The target is a FAS1-like dehydratase domain-containing protein from Bacillaceae.

Target sequence: MELLVGLKTEEIEVTVTEEMIQTYLKAIGEISSIGEGEAPITFLMTFWQKIKIPWLQCYEGFIHGEQMFELREPICAGSSYLCSISLTKRTRKRNLEFLVHTLTISNEGKLIGKATSTLIRKIA

Starting binder sequence: MKKTKSKLVLVDPETGEVLELDVIVTEFEPNVIKIDIPESGYISHKDFLKFLQFKLIIIEEIN

A model of the two together, with the target as the first chain:
């Protein structure tokens, strides 16, 4: 599959449960937040693993150079989110290629948050 | 805007293996952050995704 800016995965629906949030908080050592029903901003990356990216099936040779998070509203237990990943930028600088993918989650048509990953590989 | 030298602590939820990376964090707002992984702290994208499934991230100031 050719890598074109604007490629987008199918949307999937993810329902966030209190158990999912509590498991994440315990893993990262944030026990003081247990019971609040809200996920930390880094929780956004957990949606990424649930999505198949057809044009990125082999991760060999890619370095994870940058990770950005934006959360406009809390991710809450009991809520469902529509999630997808798109290739939002592709640039070349010297002997490096930069691929920027953006995960977007929404609820009832409203943007809730984004997780943006910059992948880097060497080119000849 | 706040910029720190920090440690990113990653935990593999399946094995309990821990990775620590020296990173630069830029906090544009409390709800908008960027983590830069310098070349000296290289991690593959595959490993990044493996260690972020139920992973611990600790950000601290380092001078």
């Amino acid at each position: 599959m050719e890598l074109l800016v604007g490629l987008k995965t199918e949307e999937i629906e993810v329902t966030v449960t209190e158990e999912m949030i509590q498991t994440y908080l315990k893993a990262i050592g944030e026990i003081s937040s247990i019971g609040e029903g809200e996920a930390p901003i880094t929780f956004l990356m957990t949606f990424w693993q649930k999505i198949k990216i057809p044009w990125l099936q082999c991760y060999e040779g890619f370095i994870h150079g940058e990770q950005m998070f934006e959360l406009r509203e809390p991710i809450c237990a009991g809520s469902s989110y529509l999630c997808s990943i798109s290739l939002t930028k592709r640039t070349r600088k010297r002997n490096l290629e930069f691929l920027v993918h953006t995960l977007t989650i929404s609820n009832e048509g409203k943007l809730i948050g984004k997780a943006t990953s910059t992948l880097i590989r060497k080119i000849a | 805007m706040k910029k720190t030298k920090s440690k990113l602590v990653l935990v593999d939820p399946e094995t309990g293996e821990v990775l620590e990376l020296d990173v630069i964090v830029t906090e544009f707002e409390p709800n908008v952050i960027k983590i830069d992984i310098p070349e000296s702290g290289y991690i593959s994208h595959k490993d990044f995704l493996k260690f972020l499934q139920f992973k611990l991230i600790i950000i601290e100031e380092i001078n």

All structures and outcomes here are computed predictions, with nothing measured in an assay.

## Candidate 1: position 35

The substitution p.Ile35Ser changes a binder strand residue whose backbone hydrogen-bonds to target Gln67. Against the starting design, which is the first reference, it is computed to be strongly unfavorable and is dropped. Ser35 keeps the backbone bond, but binder Lys34 loses its packing against target Glu66. A small polar side chain probably supports this strand less well than a branched hydrophobic one.

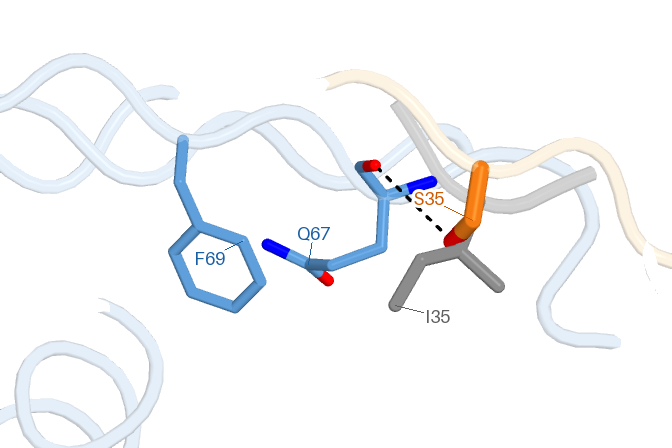
Close-up of p.Ile35Ser with target Gln67 and Phe69, showing the old side chain in gray, the new one in orange and target residues in blue. These views use one predicted model apiece and draw its polar contacts as dashes; some don't hold up in repeat predictions, and the text doesn't count them.

## Candidate 2: positions 48 and 55

This candidate combines p.Phe48Arg and p.Lys55Phe. The binder's helical Phe48 rests against target Met45, His64 and Gln67, while its strand residue Lys55 only grazes target Ile28. The pair is computed to be unfavorable, so the reference stands. Arg48 finds no lasting partner, Phe55 meets target Tyr24 and Ala27, and the binder shifts, losing backbone bonds to target Phe62 and His64. Losing the ring at 48 may contribute, but the two effects cannot be separated.

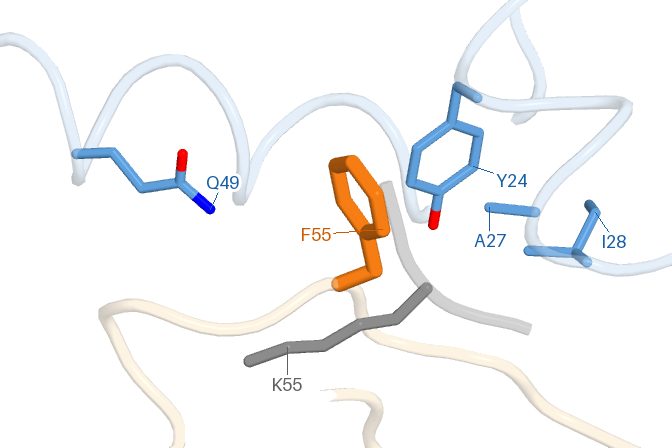
Close-up of p.Lys55Phe with target Tyr24, Ala27, Ile28 and Gln49.

## Candidate 3: position 10

In the binder's first strand, p.Leu10Met replaces a residue with no consistent target contact. The substitution is computed to be favorable and joins the reference. Met10 makes no regular contact either, so the contacts do not explain the gain.

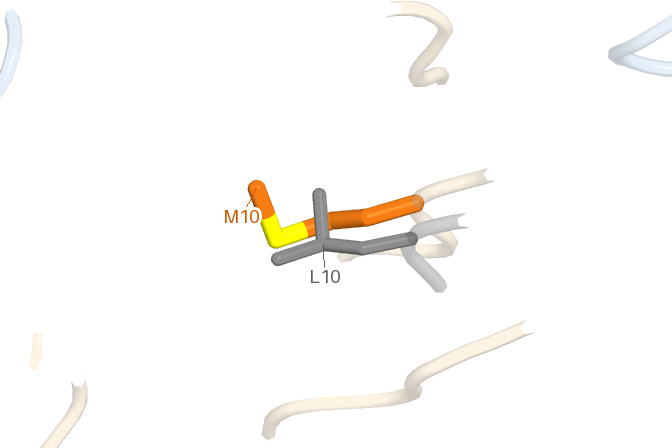
Close-up of p.Leu10Met, with no target residue near enough to be drawn.

## Candidate 4: position 46

The binder's helical Lys46 forms a salt bridge with target Glu60, and p.Lys46Val removes its charge. The computed effect is neutral, and the reference keeps lysine. Val46 leans on target Tyr59 instead. Either the salt bridge contributes little or the new hydrophobic contact makes up for it.

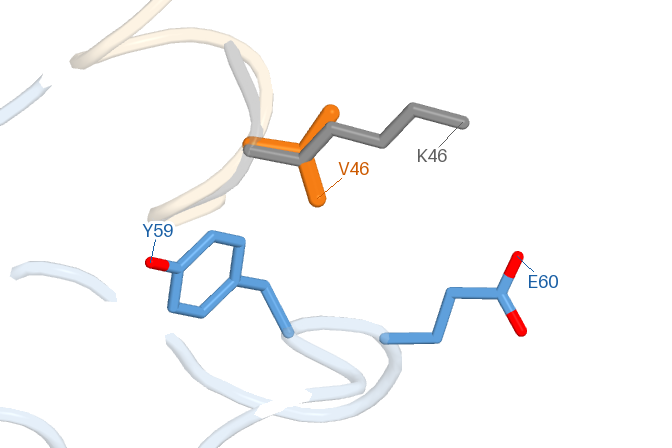
Close-up of p.Lys46Val with target Tyr59 and Glu60.

## Candidate 5: position 54

With p.Phe54Asp, an acid replaces a ring in the binder's fourth strand. Phe54 lies against target Thr42, Met45 and Phe69, and its backbone hydrogen-bonds to target Tyr24 and Thr42. This candidate is computed to be strongly unfavorable and is set aside. Asp54 has none of those contacts and just brushes target Gln49, while binder Phe48 loses target Met45. The largely nonpolar site probably cannot repay the cost of burying a charge.

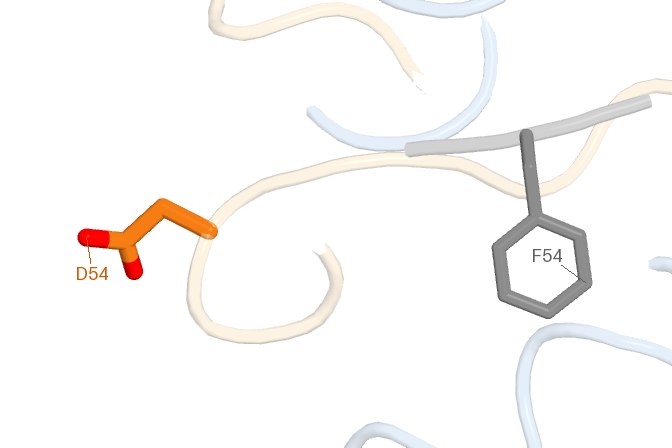
Close-up of p.Phe54Asp, with the old binder overlaid on the new pose and no target residue near enough to be drawn.

## Candidate 6: positions 48 and 49

Two neighbors in the binder's helix change through p.Phe48His and p.Leu49Met. Phe48 contacts target Met45, His64 and Gln67; Leu49 contacts target Trp48 and Tyr59, with a backbone hydrogen bond to target Gln49. Together they are computed to be strongly unfavorable, and neither is kept. His48 touches only target His64, to which it hydrogen-bonds, and Met49 retains only target Trp48. Binder His45 also loses interactions with both. Thinner hydrophobic packing along the helix is a likely cause, though neither substitution can be singled out.

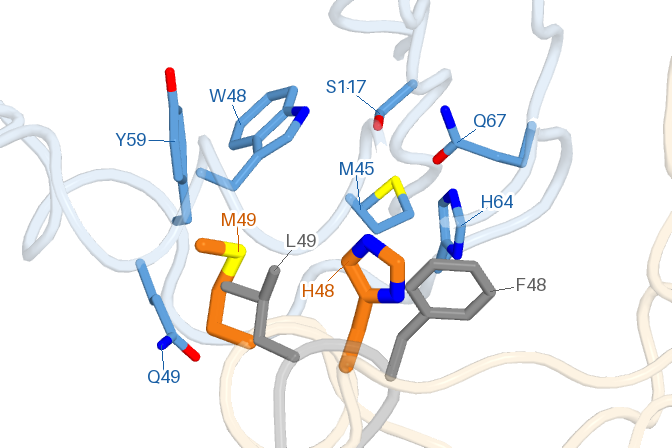
Close-up of p.Phe48His and p.Leu49Met with target Met45, Trp48, Tyr59, His64 and Gln67.

## Candidate 7: position 32

The substitution p.Val32Phe enlarges a binder strand residue that sits against target Glu70. It is computed to be neutral, leaving the reference unchanged. Phe32 reaches target Met68 as well, but binder Phe28 loses that same methionine, and the salt bridge from binder Lys34 to target Glu66 disappears. The ring seems to trade contacts with little net gain.

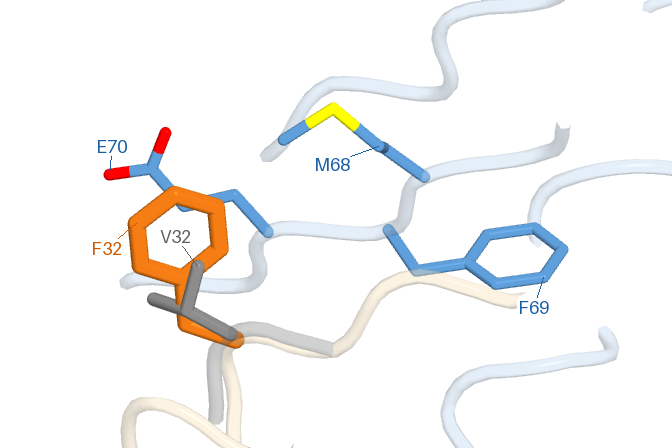
Close-up of p.Val32Phe with target Met68, Phe69 and Glu70.

## Candidate 8: position 48

Here p.Phe48Trp puts a larger ring where the binder meets target Met45, His64 and Gln67. The computed outcome is essentially unchanged, and phenylalanine stays. Trp48 preserves that packing and adds a hydrogen bond to target His64, while binder Lys55 loses interactions with target Ile28 and Glu30. The site apparently has room for a larger, mostly hydrophobic ring.

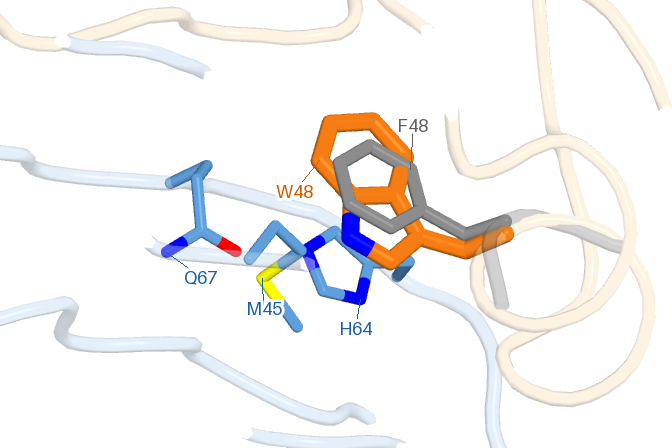
Close-up of p.Phe48Trp with target Met45, His64 and Gln67.

## Candidate 9: positions 42 and 54

This candidate pairs p.Tyr42Arg with p.Phe54Lys. The binder's loop residue Tyr42 touches target Ile63, while Phe54 nestles among target Thr42, Met45 and Phe69. The combination is computed to be strongly unfavorable and is discarded. Arg42 keeps target Ile63 and adds Gly65, but Lys54 leaves its site and only skims target Gln49. Binder His45 and Phe48 lose packing too. The resemblance to p.Phe54Asp suggests that charge at 54 is the problem, although a cost from Arg42 cannot be excluded.

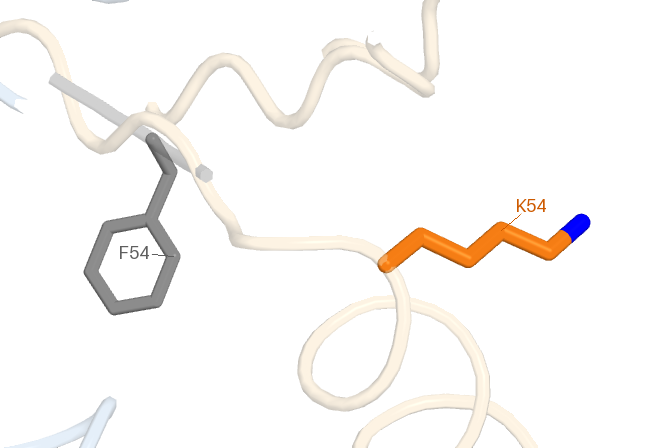
Close-up of p.Phe54Lys, with the old binder overlaid on the new pose and no target residue near enough to be drawn.

## Candidate 10: position 52

In the loop after the binder's helix, p.Leu52Ala shortens a side chain that touches target Met45 and Gln49. The result is computed to be neutral, so leucine remains. Ala52 keeps target Gln49 and gives up Met45, suggesting that this extra reach contributes little.

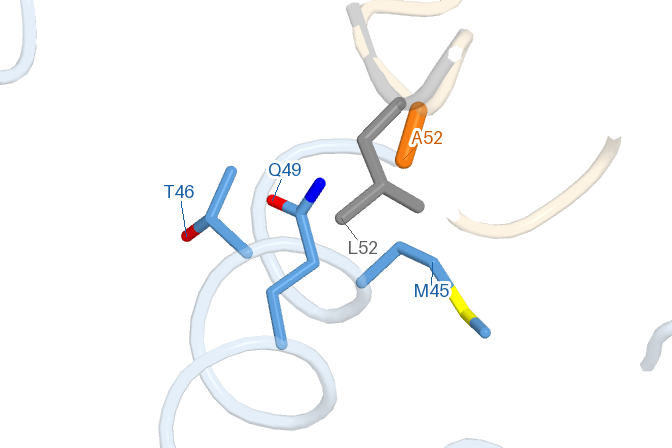
Close-up of p.Leu52Ala with target Met45, Thr46 and Gln49.

## Candidate 11: position 55

The substitution p.Lys55Glu reverses a charge. In the current reference, binder Lys55 lies along target Ile28 and Glu30, hydrogen-bonding to the backbone of the former and forming a salt bridge with the latter. The reversal is computed to be neutral and is not adopted. Glu55 still packs against target Ile28, despite sitting near the like charge of Glu30. That packing may matter more than the salt bridge.

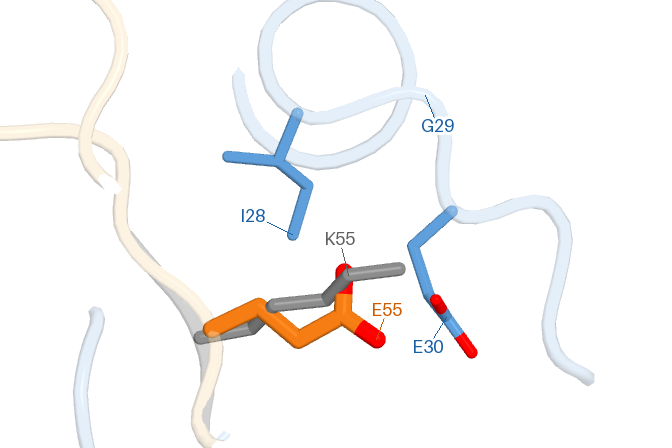
Close-up of p.Lys55Glu with target Ile28, Gly29 and Glu30.

## Candidate 12: position 54

With p.Phe54Leu, an aliphatic side chain replaces the binder ring that contacts target Thr42, Met45 and Phe69. This is computed to be favorable, and the reference now carries Leu54 alongside Met10. Leucine keeps target Thr42 and Phe69 and the backbone hydrogen bonds to target Tyr24 and Thr42, but loses Met45. Unlike the charged replacements, it preserves the site's nonpolar character. Its smaller shape may fit more easily, though no added contact explains the gain.

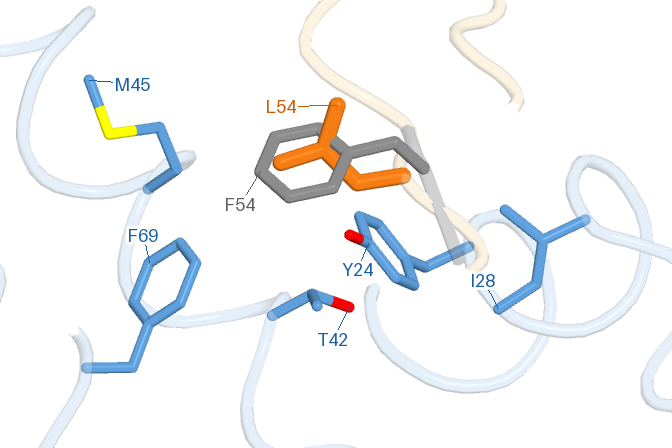
Close-up of p.Phe54Leu with target Tyr24, Ile28, Thr42, Met45 and Phe69.

## Candidate 13: positions 28 and 37

Two binder strands change with p.Phe28Tyr and p.Ile37Phe. Phe28 touches target Met68; Ile37 touches target His64 and pairs its backbone with target Gly65. The pair is computed to make no appreciable difference and is left out. Tyr28 keeps its contact, and Phe37 adds packing against target Gly65 and Glu66. Binder Ile35 and Leu54 both lose target Phe69, however, which may offset the addition.

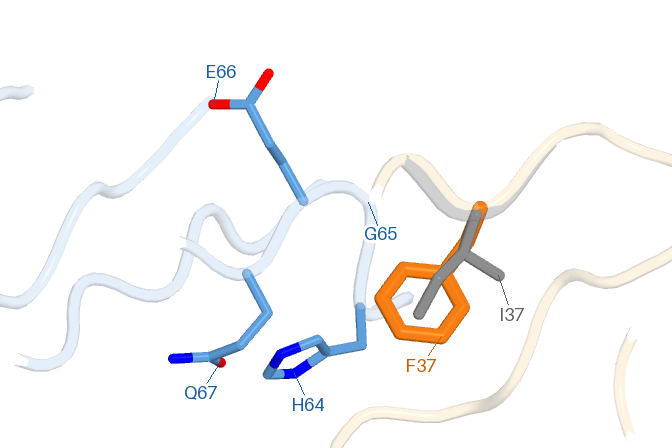
Close-up of p.Ile37Phe with target His64, Gly65, Glu66 and Gln67.

## Candidate 14: position 52

The substitution p.Leu52Ser places a small polar residue where the binder's loop meets target Met45 and Gln49. Its computed effect is neutral, and the reference holds. Ser52 loses target Met45 but hydrogen-bonds to Gln49, as does the backbone of binder Leu49. Together with the alanine result, this suggests that position 52 needs no hydrophobic bulk.

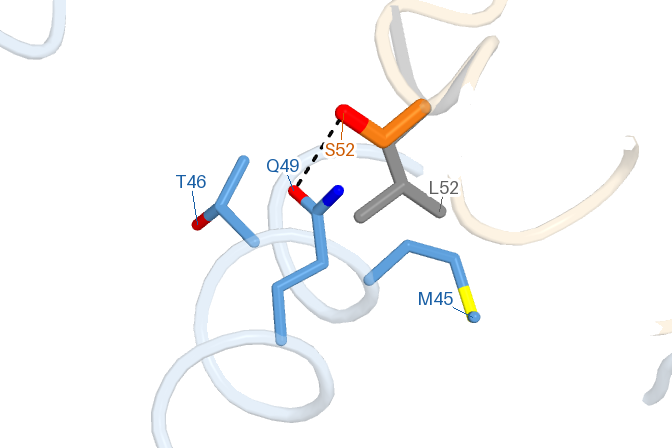
Close-up of p.Leu52Ser with target Met45, Thr46 and Gln49.

## Candidate 15: position 48

Through p.Phe48Tyr, the binder ring facing target Met45, His64 and Gln67 gains a hydroxyl. The candidate is computed to be unfavorable, so Phe48 is retained. Tyr48 keeps the packing and hydrogen-bonds to target Gln67, but binder Leu54 loses target Phe69 and binder Lys46 loses its salt bridge to target Glu60. Since the larger tryptophan is tolerated, bulk alone is an unlikely cause; a polar group at the ring's tip may be hard to accommodate.

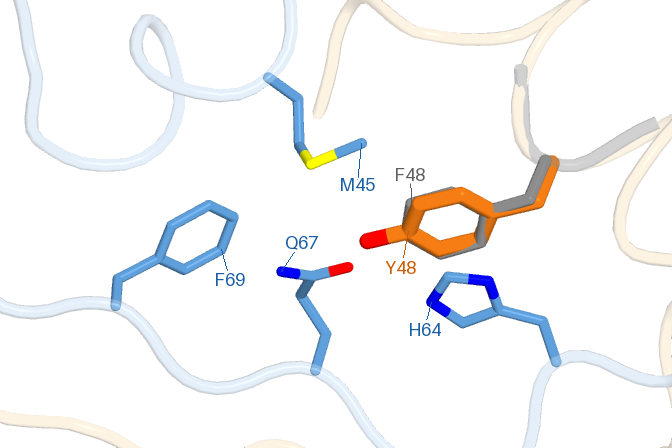
Close-up of p.Phe48Tyr with target Met45, His64, Gln67 and Phe69.

## Candidate 16: position 32

The substitution p.Val32Ile slightly lengthens the binder side chain beside target Glu70. It is computed to be neutral, and valine stays. Ile32 makes the same contact, while elsewhere binder Lys46 loses target Glu60 and binder Leu52 loses target Met45. As with phenylalanine, extra size here appears to offer little.

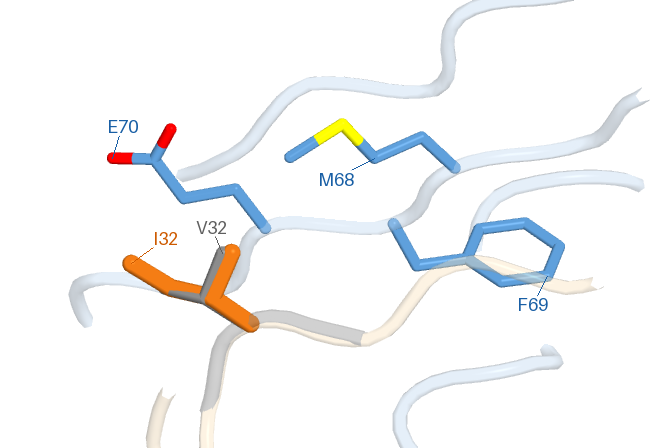
Close-up of p.Val32Ile with target Met68, Phe69 and Glu70.

## Candidate 17: positions 31 and 53

This candidate combines p.Asn31Gly and p.Gln53Phe. The binder's loop residue Asn31 hydrogen-bonds to the backbone of target Leu71 through both its own backbone and its side chain, while strand residue Gln53 touches target Tyr24 and Ala27. The pair is computed to be favorable, and both enter the reference. Gly31 keeps the backbone bond, Phe53 extends the packing to target Thr46, and binder Leu54 regains target Met45, though binder Lys46 loses its salt bridge. A ring plausibly suits this nonpolar helical surface, but neither substitution is tested alone, so the credit belongs to the pair.

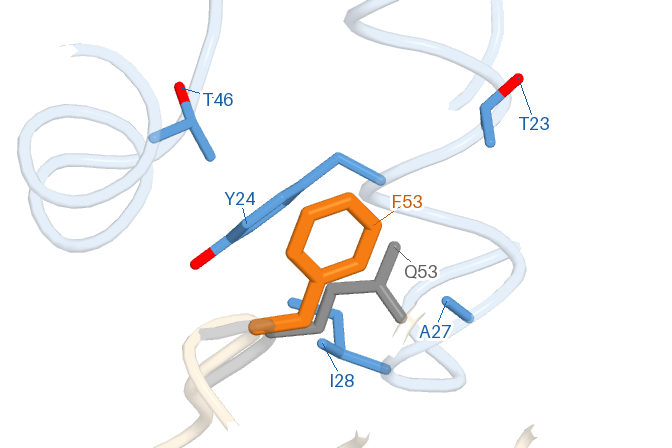
Close-up of p.Gln53Phe with target Thr23, Tyr24, Ala27, Ile28 and Thr46.

## Candidate 18: position 55

With p.Lys55Ala, the binder gives up a side chain that lies against target Ile28 and Glu30 and forms a salt bridge with the latter. The truncation is computed to be strongly unfavorable and is not kept. Ala55 has no persistent contact. Binder Leu52 picks up target Tyr24 and Ile28, while binder Ile33 and Ile35 lose packing against target Ile41, Gln67 and Phe69. Because glutamate is tolerated on an earlier reference, the loss probably reflects reach toward target Ile28 more than positive charge.

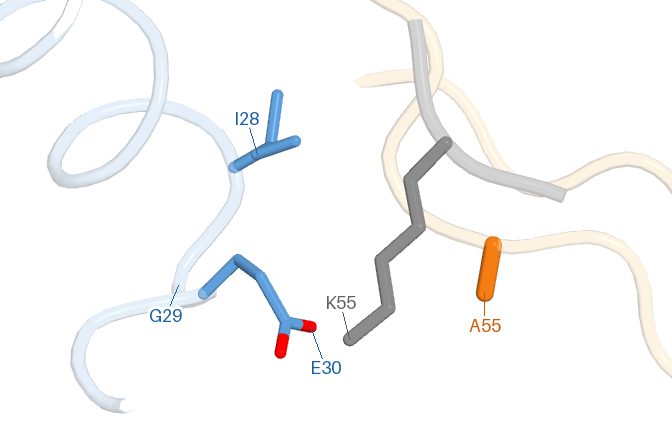
Close-up of p.Lys55Ala with target Ile28, Gly29 and Glu30.

## What the predictions favor

The best design is candidate 17, carrying p.Leu10Met, p.Asn31Gly, p.Gln53Phe and p.Phe54Leu. It is computed to be far more favorable than the start, and its interface is predicted with confidence.

Final binder sequence: MKKTKSKLVMVDPETGEVLELDVIVTEFEPGVIKIDIPESGYISHKDFLKFLFLKLIIIEEIN

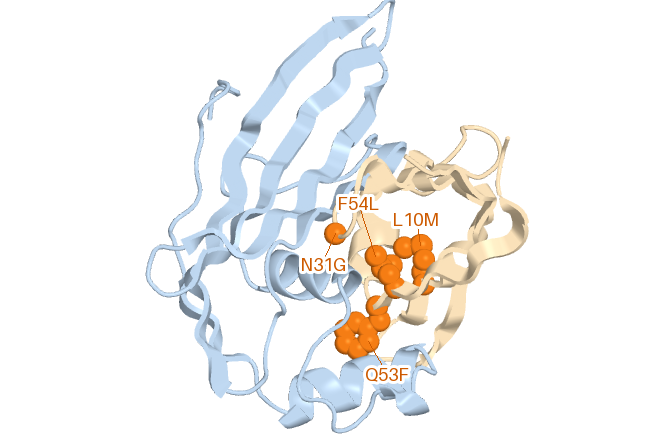
The whole final complex, with the target in pale blue, the binder in pale orange and the side chains that differ from the start as orange spheres.

The predictions favor a binder that pairs its backbone along the target's Phe62 to Leu71 stretch, here through binder positions 31, 33, 35, 37, 43 and 45. Binder Ile35 is worth preserving, since serine keeps the backbone bond yet fares much worse.

Hydrophobic side chains carry much of the remaining modelled interface. Binder position 54 favors a nonpolar residue against target Thr42, Met45 and Phe69, with leucine ahead of phenylalanine. Position 48 favors phenylalanine or tryptophan against target Met45, His64 and Gln67, with binder Leu49 covering target Trp48 and Tyr59. Position 55 appears to need a side chain long enough to reach target Ile28, with either charge tolerated. Phe53, against target Tyr24 and Ala27, is supported only together with Gly31, and Met10 helps for reasons the contacts do not reveal.

Binder positions 32, 46 and 52 accept the replacements tried, and added hydrogen bonds bring no predicted gain by themselves. The predictions argue against charge at 54, serine at 35, alanine at 55 and tyrosine at 48, with arginine and histidine at 48 also suspect from paired substitutions.